Client: The target is a type II toxin-antitoxin system RelE/ParE family toxin from Gammaproteobacteria: MKLDIRVRPAAESDVEELFHWYEEQSPGLGRRFVNELDVVYARIQVTPRIYATLYRGIRRAMLKRFPVGVFYVEKESVVKVVAVNHLARNPSVWQRRN

The starting antibody Fv, numbered sequentially along each chain, is: VH: EVKLLESGPGLVAPSESLSITCTISGFSRKKYIASWIRQPPGKGLEWLGVIYSNGSAYFNSLFKSRLSITRDNSKSQVFLEMDSLQTDDTAMYYCAKVTVYYYIDYWGQGTSVTVSS VL: EIVMTQSPKFMSTSIGDRVNITCKATQNVGNKVTWYQQKPGQSPQALIFLASNRHTGVPARFTGSGSGTDFTLTINNVKSEDLADYFCLQSVNTVNTFGSGTKLEIK

Computed backbone of the complex, before any changes:
Amino acid sequence: MKLDIRVRPAAESDVEELFHWYEEQSPGLGRRFVNELDVVYARIQVTPRIYATLYRGIRRAMLKRFPVGVFYVEKESVVKVVAVNHLARNPSVWQRRN
Amino acid sequence: EVKLLESGPGLVAPSESLSITCTISGFSRKKYIASWIRQPPGKGLEWLGVIYSNGSAYFNSLFKSRLSITRDNSKSQVFLEMDSLQTDDTAMYYCAKVTVYYYIDYWGQGTSVTVSS
Amino acid sequence: EIVMTQSPKFMSTSIGDRVNITCKATQNVGNKVTWYQQKPGQSPQALIFLASNRHTGVPARFTGSGSGTDFTLTINNVKSEDLADYFCLQSVNTVNTFGSGTKLEIK
């Protein structure tokens, strides 16, 4: 069964910032980023526990072609995306959002 | 809260040009994608085009030769220009904000445009 | 151009009924389909995005299904406030296409 997904406002802002940044680097790159992000969302909706917890129940799913992690928790049979960050970013950014 | 407000001429004579301004508010400092849609009276929705934050615009091929979509980010405005209007261009014209997930999440209230002599 | 064939064009139903509205795409659009509700005199509002995800505030009685070329919006336990026009939108590429619409009336 596919769980519901909720992208929290801060994570939505993360995605918007990355999308527009990638579009500025090359036309269409932002669309490719979001298409891969959609694949990752679908995977964690079907198999939310496929990735180990990193910090206080937060799990990380990695994009294949972008250096970006999706940070999420599963609560009450809902996948909640708390952050979408470039891997070079300080971990405290997503750790504070739990 | 994000709000979009269209401002247009109301009445346009055949063969003349249409200009509509969309003003976006409640949306501080984020880049955004905007789209234009129209709805002829009693009919369905027609997608006209989209503009990205960098000014790149893409159009429905049926309208491409007579449409222009531009933006002024300093004023949070998006503009629709359409040339050579005919009576079947009579419609409600909407501007809209498009998410990065490629769907419209906020619609304006629309502005009615009537093409009549 | 991707054409979205929507059916039915018109449906009259009773409170409590289950309603299915379909869209068929001429090409594979993956899950890039959004469903909109337009109540009389109002602008459209999003119901379902990415084929199956409910937009914020949308009741659970609205569900979306399908992928590829065949998509369905289901309204369970129809209520009087569901009187509206319904549209699908494909957005797989930069140029989008709406379905022709379905008018839902409540007896």
């Amino acid at each position: 069964m596919k769980l519901d997904i909720r992208v929290r406002p801060a994570a939505e802002s993360d995605v918007e910032e990355l999308f527009h940044w990638y579009e500025e680097q090359s036309p269409g790159l932002g669309r490719r980023f979001v298409n891969e992000l959609d694949v990752v969302y679908a995977r964690i909706q079907v198999t939310p526990r496929i990735y180990a917890t990193l910090y206080r129940g937060i799990r990380r799913a990695m994009l294949k072609r972008f250096p970006v992690g999706v940070f999420y928790v599963e609560k009450e049979s809902v996948v909640k995306v708390v952050a979408v960050n470039h891997l070079a970013r300080n971990p405290s950014v997503w750790q504070r959002r739990n | 809260e994000v709000k979009l407000l269209e401002s247009g001429p109301g009445l346009v004579a055949p063969s003349e040009s249409l200009s509509i301004t969309c003003t976006i508010s409640g949306f501080s400092r984020k880049k955004y994608i905007a789209s234009w849609i129209r709805q002829p009276p009693g009919k369905g929705l027609e997608w006209l085009g989209v503009i990205y934050s960098n000014g790149s615009a893409y159009f429905n091929s049926l309208f491409k030769s007579r449409l222009s979509i531009t933006r002024d980010n300093s004023k949070s405005q998006v503009f629709l220009e359409m040339d050579s209007l005919q009576t079947d261009d009579t419609a409600m014209y909407y501007c809209a904000k498009v998410t990065v997930y490629y769907y419209i999440d906020y619609w304006g209230q629309g502005t009615s445009v009537t093409v009549s002599s | 151009e991707i054409v979205m064939t929507q059916s039915p064009k018109f449906m009259s139903t009773s409170i409590g009924d289950r309603v299915n509205i379909t869209c068929k795409a001429t090409q594979n659009v993956g899950n890039k389909v959004t469903w909109y509700q337009q109540k009389p005199g109002q602008s459209p509002q999003a119901l379902i995005f990415l084929a199956s995800n409910r937009h914020t505030g949308v009741p659970a009685r609205f569900t979306g299904s399908g992928s590829g070329t065949d998509f369905t919006l289901t309204i369970n336990n129809v209520k009087s406030e569901d009187l509206a026009d319904y549209f699908c939108l494909q957005s797989v590429n930069t140029v989008n296409t709406f379905g022709s619409g379905t008018k839902l009336e409540i007896k």

Consultant: All structures and outcomes here are computed predictions about the interface, not measurements.

Client: Take L:p.Asn93Thr, in light-chain CDR-L3. The asparagine's backbone hydrogen-bonds to target Arg31.

Consultant: No real change is expected, so the start remains the working design. Threonine only grazes Arg31, while L:Leu50 settles against target Asp38.

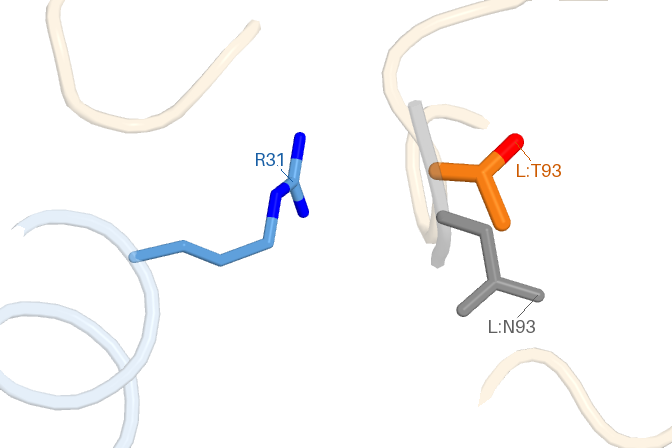
L:p.Asn93Thr beside Arg31, with the old side chain gray, the new one orange and the target blue. Only one of the repeated predictions is pictured each time, with dashes for its possible hydrogen bonds; a bond that most other predictions lack is treated as absent in the text.

Client: What about H:p.Tyr102Phe, in heavy-chain CDR-H3? Tyrosine rests against target Phe19 and Arg31, hydrogen-bonding to the latter's backbone.

Consultant: That is expected to help, and the candidate becomes the working design. Phenylalanine keeps the packing without the bond, and L:Leu50 again meets Asp38. The ring probably matters more than a hydroxyl, which is costly to bury.

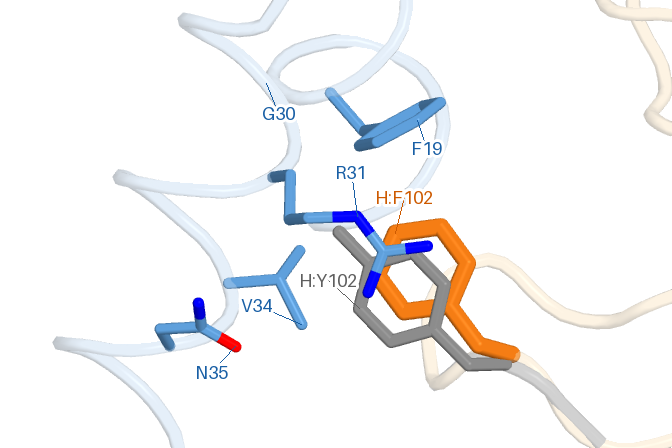
H:p.Tyr102Phe among target Phe19, Arg31 and Val34.

Client: And H:p.Tyr101Thr? This tyrosine lies against target Glu12, Val34 and Tyr41, hydrogen-bonding to Glu12 and Tyr41.

Consultant: Expect it to hurt. Threonine merely brushes Asp38 and Tyr41, H:Ile33 leaves Phe19, and H:Asp105 nears the like-charged Glu12. Threonine seems too short to span this surface.

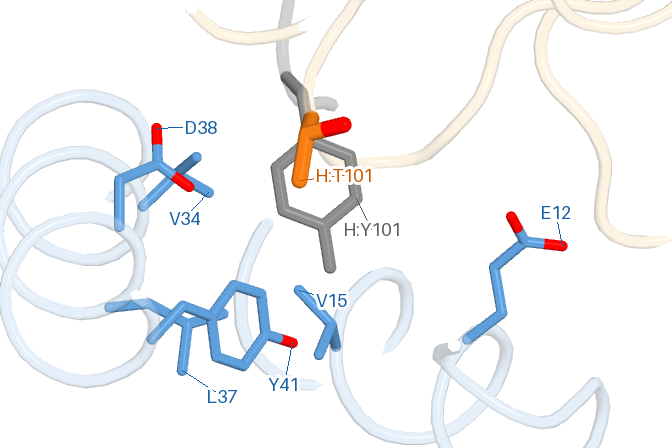
H:p.Tyr101Thr with target Glu12, Val34, Asp38 and Tyr41.

Client: Suppose L:p.Arg54Met accompanies L:p.Asn93Thr. The CDR-L2 arginine forms a salt bridge with target Asp4, and the asparagine has its backbone bond to Arg31.

Consultant: The pair is expected to help, and both edits enter the working design. Methionine has no stable target contact, while threonine keeps the backbone bond. H:Asn54 gains a bond to target Glu23's backbone, though H:Tyr101 loses Tyr41 and L:Leu50 loosens from Asp38. The threonine edit was neutral earlier, which hints at methionine, but that edit is never tested alone.

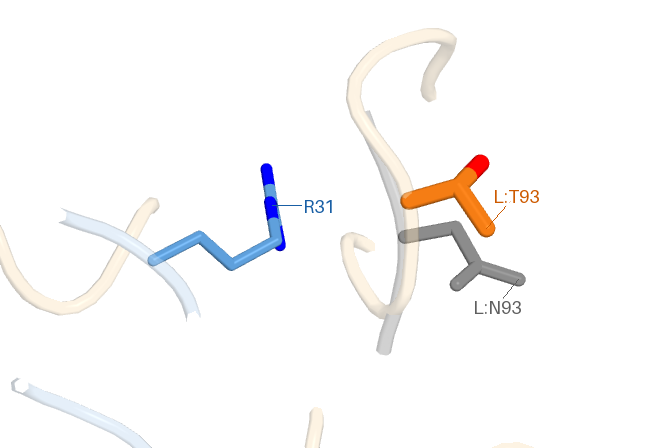
L:p.Asn93Thr, one edit of the pair, beside target Arg31.

Client: How does L:p.Thr94Pro fare? The threonine only skims target Arg31.

Consultant: It is expected to make little difference and is not kept. Proline skims Arg31 too, and L:Thr93 loses its backbone bond, apparently at little cost.

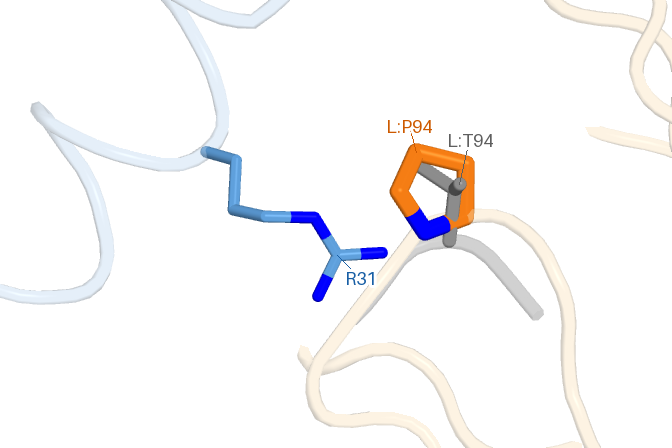
L:p.Thr94Pro near target Arg31.

Client: Nearby is L:p.Ser91His. Serine's backbone also bonds to target Arg31.

Consultant: This one is expected to hurt. Histidine makes no lasting target contact, and H:Tyr101 loses target Glu12. The bulkier ring may unsettle the neighbouring loops.

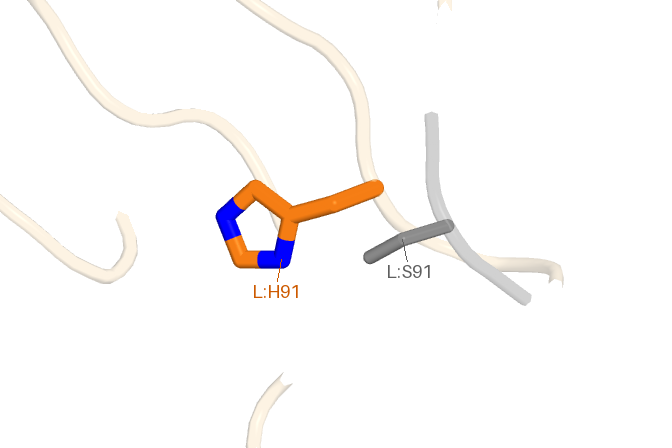
L:p.Ser91His, with no target residue close enough to draw.

Client: In CDR-H2, consider H:p.Tyr52Trp with H:p.Ser53Ile. Tyrosine leans on target Phe19 and Glu23, and serine hydrogen-bonds to target His20.

Consultant: Together they are expected to hurt badly. The antibody cannot be placed reliably, so its contacts are unknown. Crowding is plausible, but neither edit can be singled out.

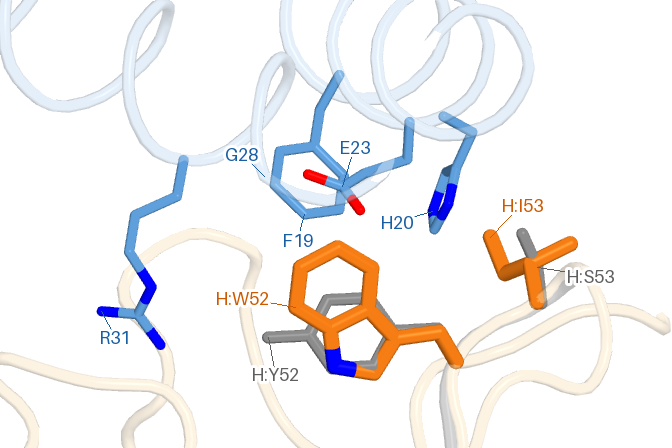
H:p.Tyr52Trp and H:p.Ser53Ile laid onto the earlier pose, near target Phe19, His20 and Glu23.

Client: What of H:p.Ile33Val, in CDR-H1? Isoleucine sits against target Phe19.

Consultant: It is expected to hurt. Valine still meets Phe19, and H:Phe102 adds target Val34, so the contacts do not explain it. Perhaps the shorter side chain fits less snugly.

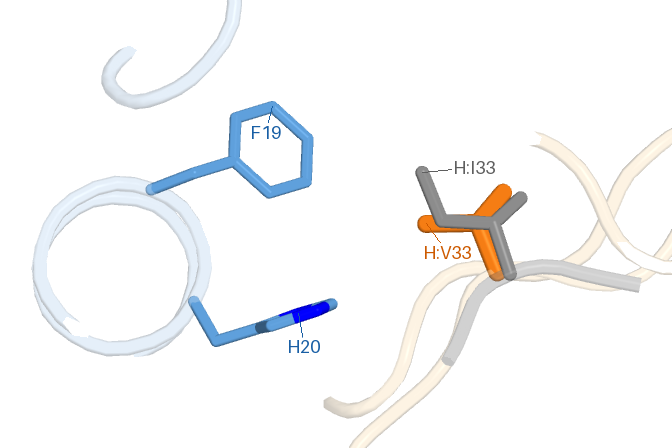
H:p.Ile33Val beside target Phe19 and His20.

Client: And L:p.Leu50Arg, where leucine now only brushes target Asp38?

Consultant: The expected effect is neutral, so leucine stays. Arginine forms a salt bridge with Asp38, but the cost of shedding water may cancel the attraction.

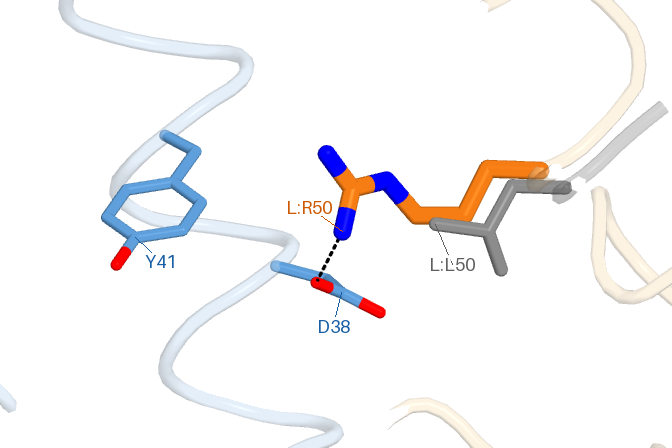
L:p.Leu50Arg near target Asp38 and Tyr41.

Client: Take H:p.Phe102Leu. The ring contacts target Phe19 and Arg31.

Consultant: Leucine is expected to hurt. It keeps Arg31 but misses Phe19, while H:Tyr101 loses Glu12 and L:Ser91 its bond to Arg31. A flat aromatic ring likely bridges this site better.

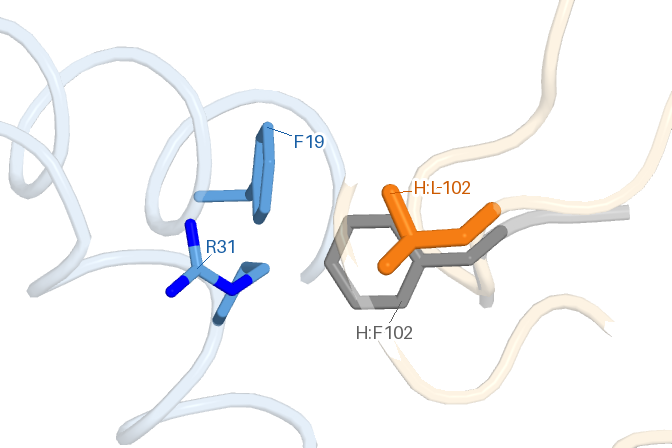
H:p.Phe102Leu with target Phe19 and Arg31.

Client: What does H:p.Ile33Tyr do to the isoleucine's contact with target Phe19?

Consultant: The edit is expected to hurt. Tyrosine lies against target Glu16 instead, and the antibody shifts. Despite new contacts elsewhere, H:Lys31 loses target His20 and its salt bridge to Glu24. Given the valine result, this spot seems sized for isoleucine.

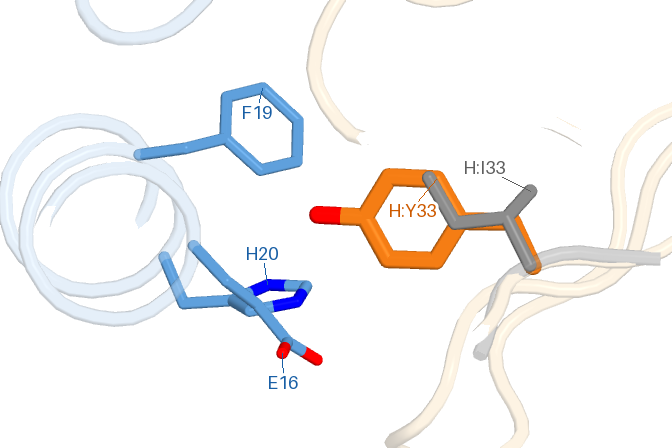
H:p.Ile33Tyr near target Glu16, Phe19 and His20, with the old binder laid onto the new pose.

Client: Consider H:p.Ser53Arg, replacing the serine bonded to target His20.

Consultant: It is expected to hurt severely. Arginine presses against His20 without that bond, the pose moves, and H:Lys31 again loses His20 and Glu24. There is probably too little room for it.

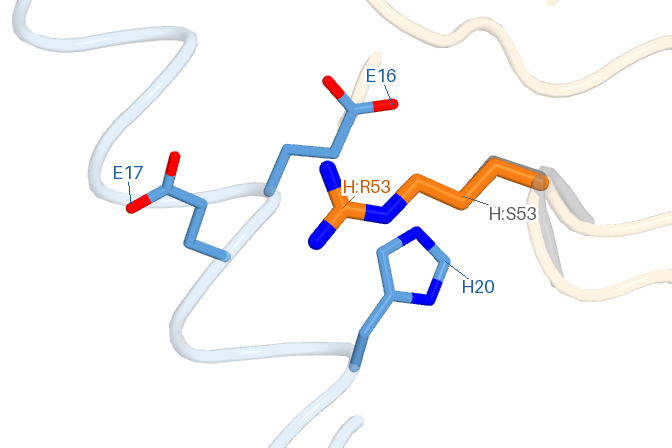
H:p.Ser53Arg near target Glu16, Glu17 and His20, with the old binder laid onto the new pose.

Client: How about H:p.Ser53Asp with L:p.Ser91Gly? The heavy-chain serine bonds to target His20, the light-chain one to Arg31.

Consultant: The combination is expected to hurt. Glycine preserves the backbone bond, but aspartate hardly reaches His20, and the bonds from H:Lys31 to His20 and H:Asn54 to Glu23 vanish. That casts suspicion on aspartate without isolating it.

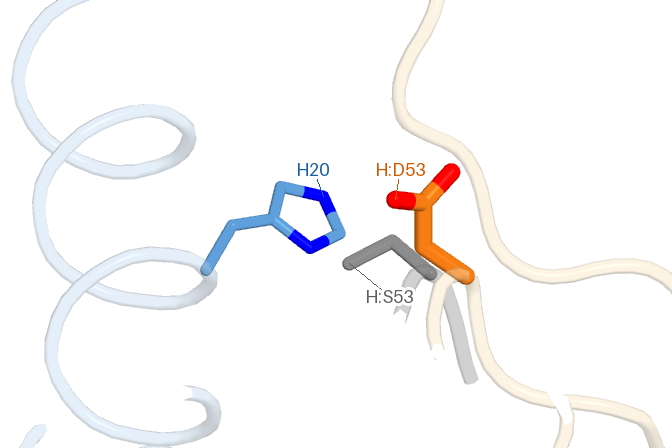
H:p.Ser53Asp, one edit of the pair, beside target His20.

Client: And H:p.Tyr101Leu with H:p.Phe102Arg? Tyrosine engages target Glu12 and Val34, and phenylalanine engages Phe19 and Arg31.

Consultant: Expect these to hurt greatly. No dependable binding arrangement emerges. Losing both rings and putting a positive charge near Arg31 could each contribute.

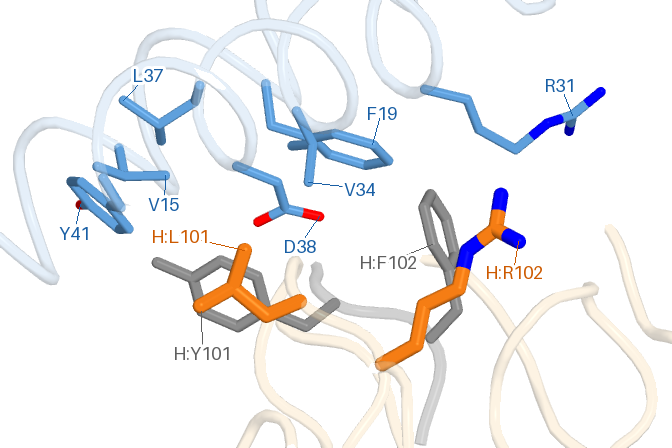
H:p.Tyr101Leu and H:p.Phe102Arg with target Phe19, Arg31, Val34 and Tyr41.

Client: What about H:p.Tyr58Arg? This CDR-H2 tyrosine just grazes target Pro27.

Consultant: It is expected to hurt a great deal. Arginine finds no steady partner, H:Asn54 loses Glu23, and H:Tyr101 loses Glu12. So light a contact hardly explains that; the ring may support the antibody's own shape.

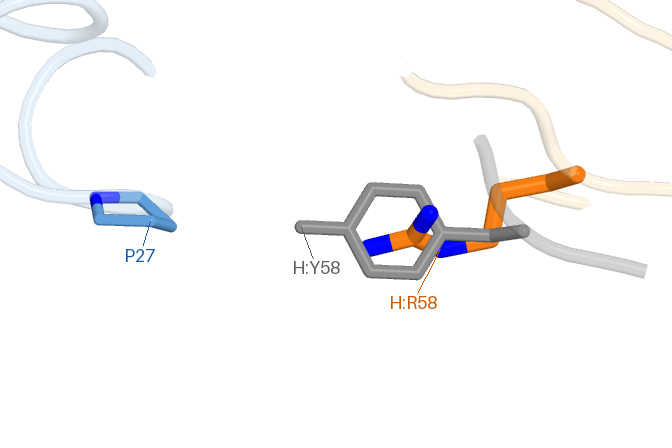
H:p.Tyr58Arg near target Pro27.

Client: Take H:p.Ser53Thr, again at the serine bonded to target His20.

Consultant: This is expected to hurt sharply. Threonine scarcely contacts His20, and the bonds from H:Lys31 to His20 and H:Asn54 to Glu23 disappear. A new salt bridge from H:Arg29 to target Glu16 does not compensate. Even an added methyl seems too much here.

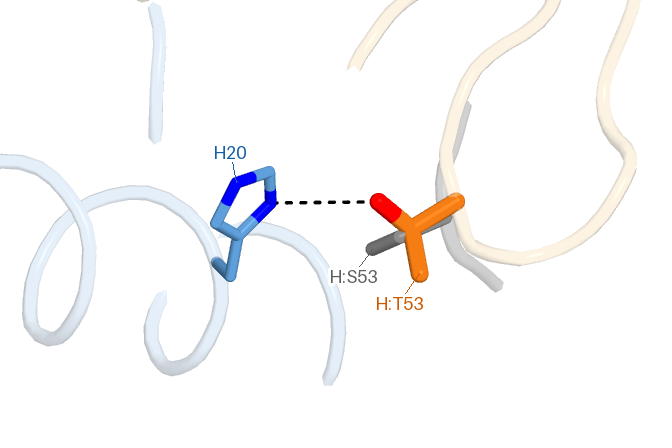
H:p.Ser53Thr beside target His20.

Client: And H:p.Tyr32Ser, where the CDR-H1 tyrosine lightly brushes target His20?

Consultant: Serine is expected to hurt heavily. It has no consistent target contact, and H:Tyr101 loses Glu12. The ring may brace the binding loops from within.

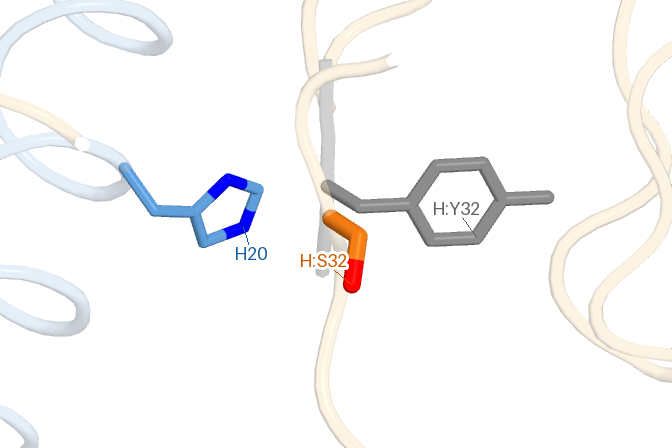
H:p.Tyr32Ser near target His20.

Client: How does H:p.Tyr101Trp fare? Tyrosine bonds to target Glu12 and rests against it and Val34.

Consultant: It is expected to help and joins the working design. Tryptophan keeps a bond to Glu12 and spreads over target Val34, Leu37, Asp38 and Tyr41. H:Phe102 also reaches Val34, and L:Asn31 bonds to Asp38. The larger ring likely covers this helical surface better while still donating a hydrogen bond.

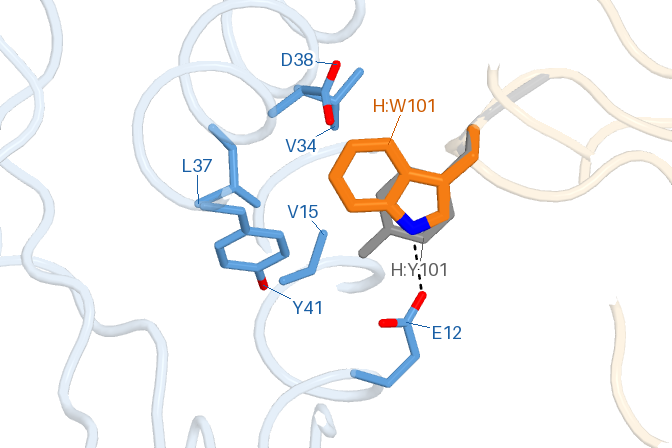
H:p.Tyr101Trp with target Glu12, Val34, Leu37, Asp38 and Tyr41.

Client: Which design is best overall?

Consultant: That candidate, carrying H:p.Tyr101Trp, H:p.Tyr102Phe, L:p.Arg54Met and L:p.Asn93Thr. It is predicted to be far better than the start, with a confidently modelled interface: VH: EVKLLESGPGLVAPSESLSITCTISGFSRKKYIASWIRQPPGKGLEWLGVIYSNGSAYFNSLFKSRLSITRDNSKSQVFLEMDSLQTDDTAMYYCAKVTVWFYIDYWGQGTSVTVSS VL: EIVMTQSPKFMSTSIGDRVNITCKATQNVGNKVTWYQQKPGQSPQALIFLASNMHTGVPARFTGSGSGTDFTLTINNVKSEDLADYFCLQSVTTVNTFGSGTKLEIK

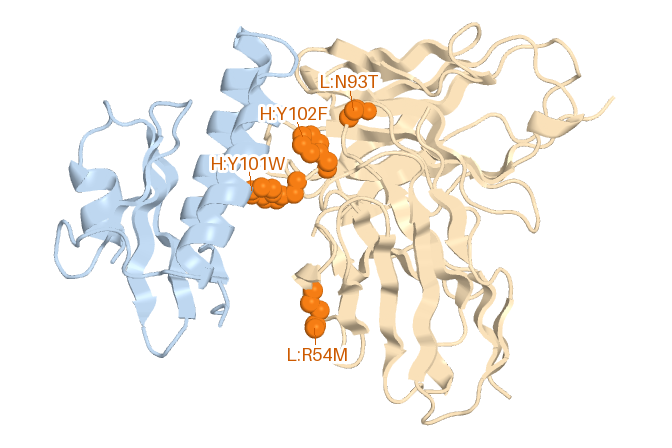
The final complex, target pale blue and binder pale orange, with side chains changed from the start as orange spheres.

Client: So what does this target want?

Consultant: The predictions favor aromatic rings against its helices: H:Trp101 covering target Val34, Leu37 and Tyr41 while bonding to Glu12, and H:Phe102 spanning Phe19 and Arg31. Medium-sized, hydrophobic H:Ile33 joins H:Tyr52 and H:Val100 around Phe19. Target His20 suits small, polar H:Ser53, with H:Lys31 alongside pairing with Glu24. The backbone of L:Ser91 through L:Thr93 holds target Arg31, and L:Asn31 and L:Lys32 meet Asp38.

They disfavor replacing H:Ser53, resizing H:Ile33, adding bulk at L:Ser91, and removing the CDR-H3 rings. Keep H:Tyr32 and H:Tyr58 despite their slight contacts, and do not count on extra salt bridges to improve predicted binding.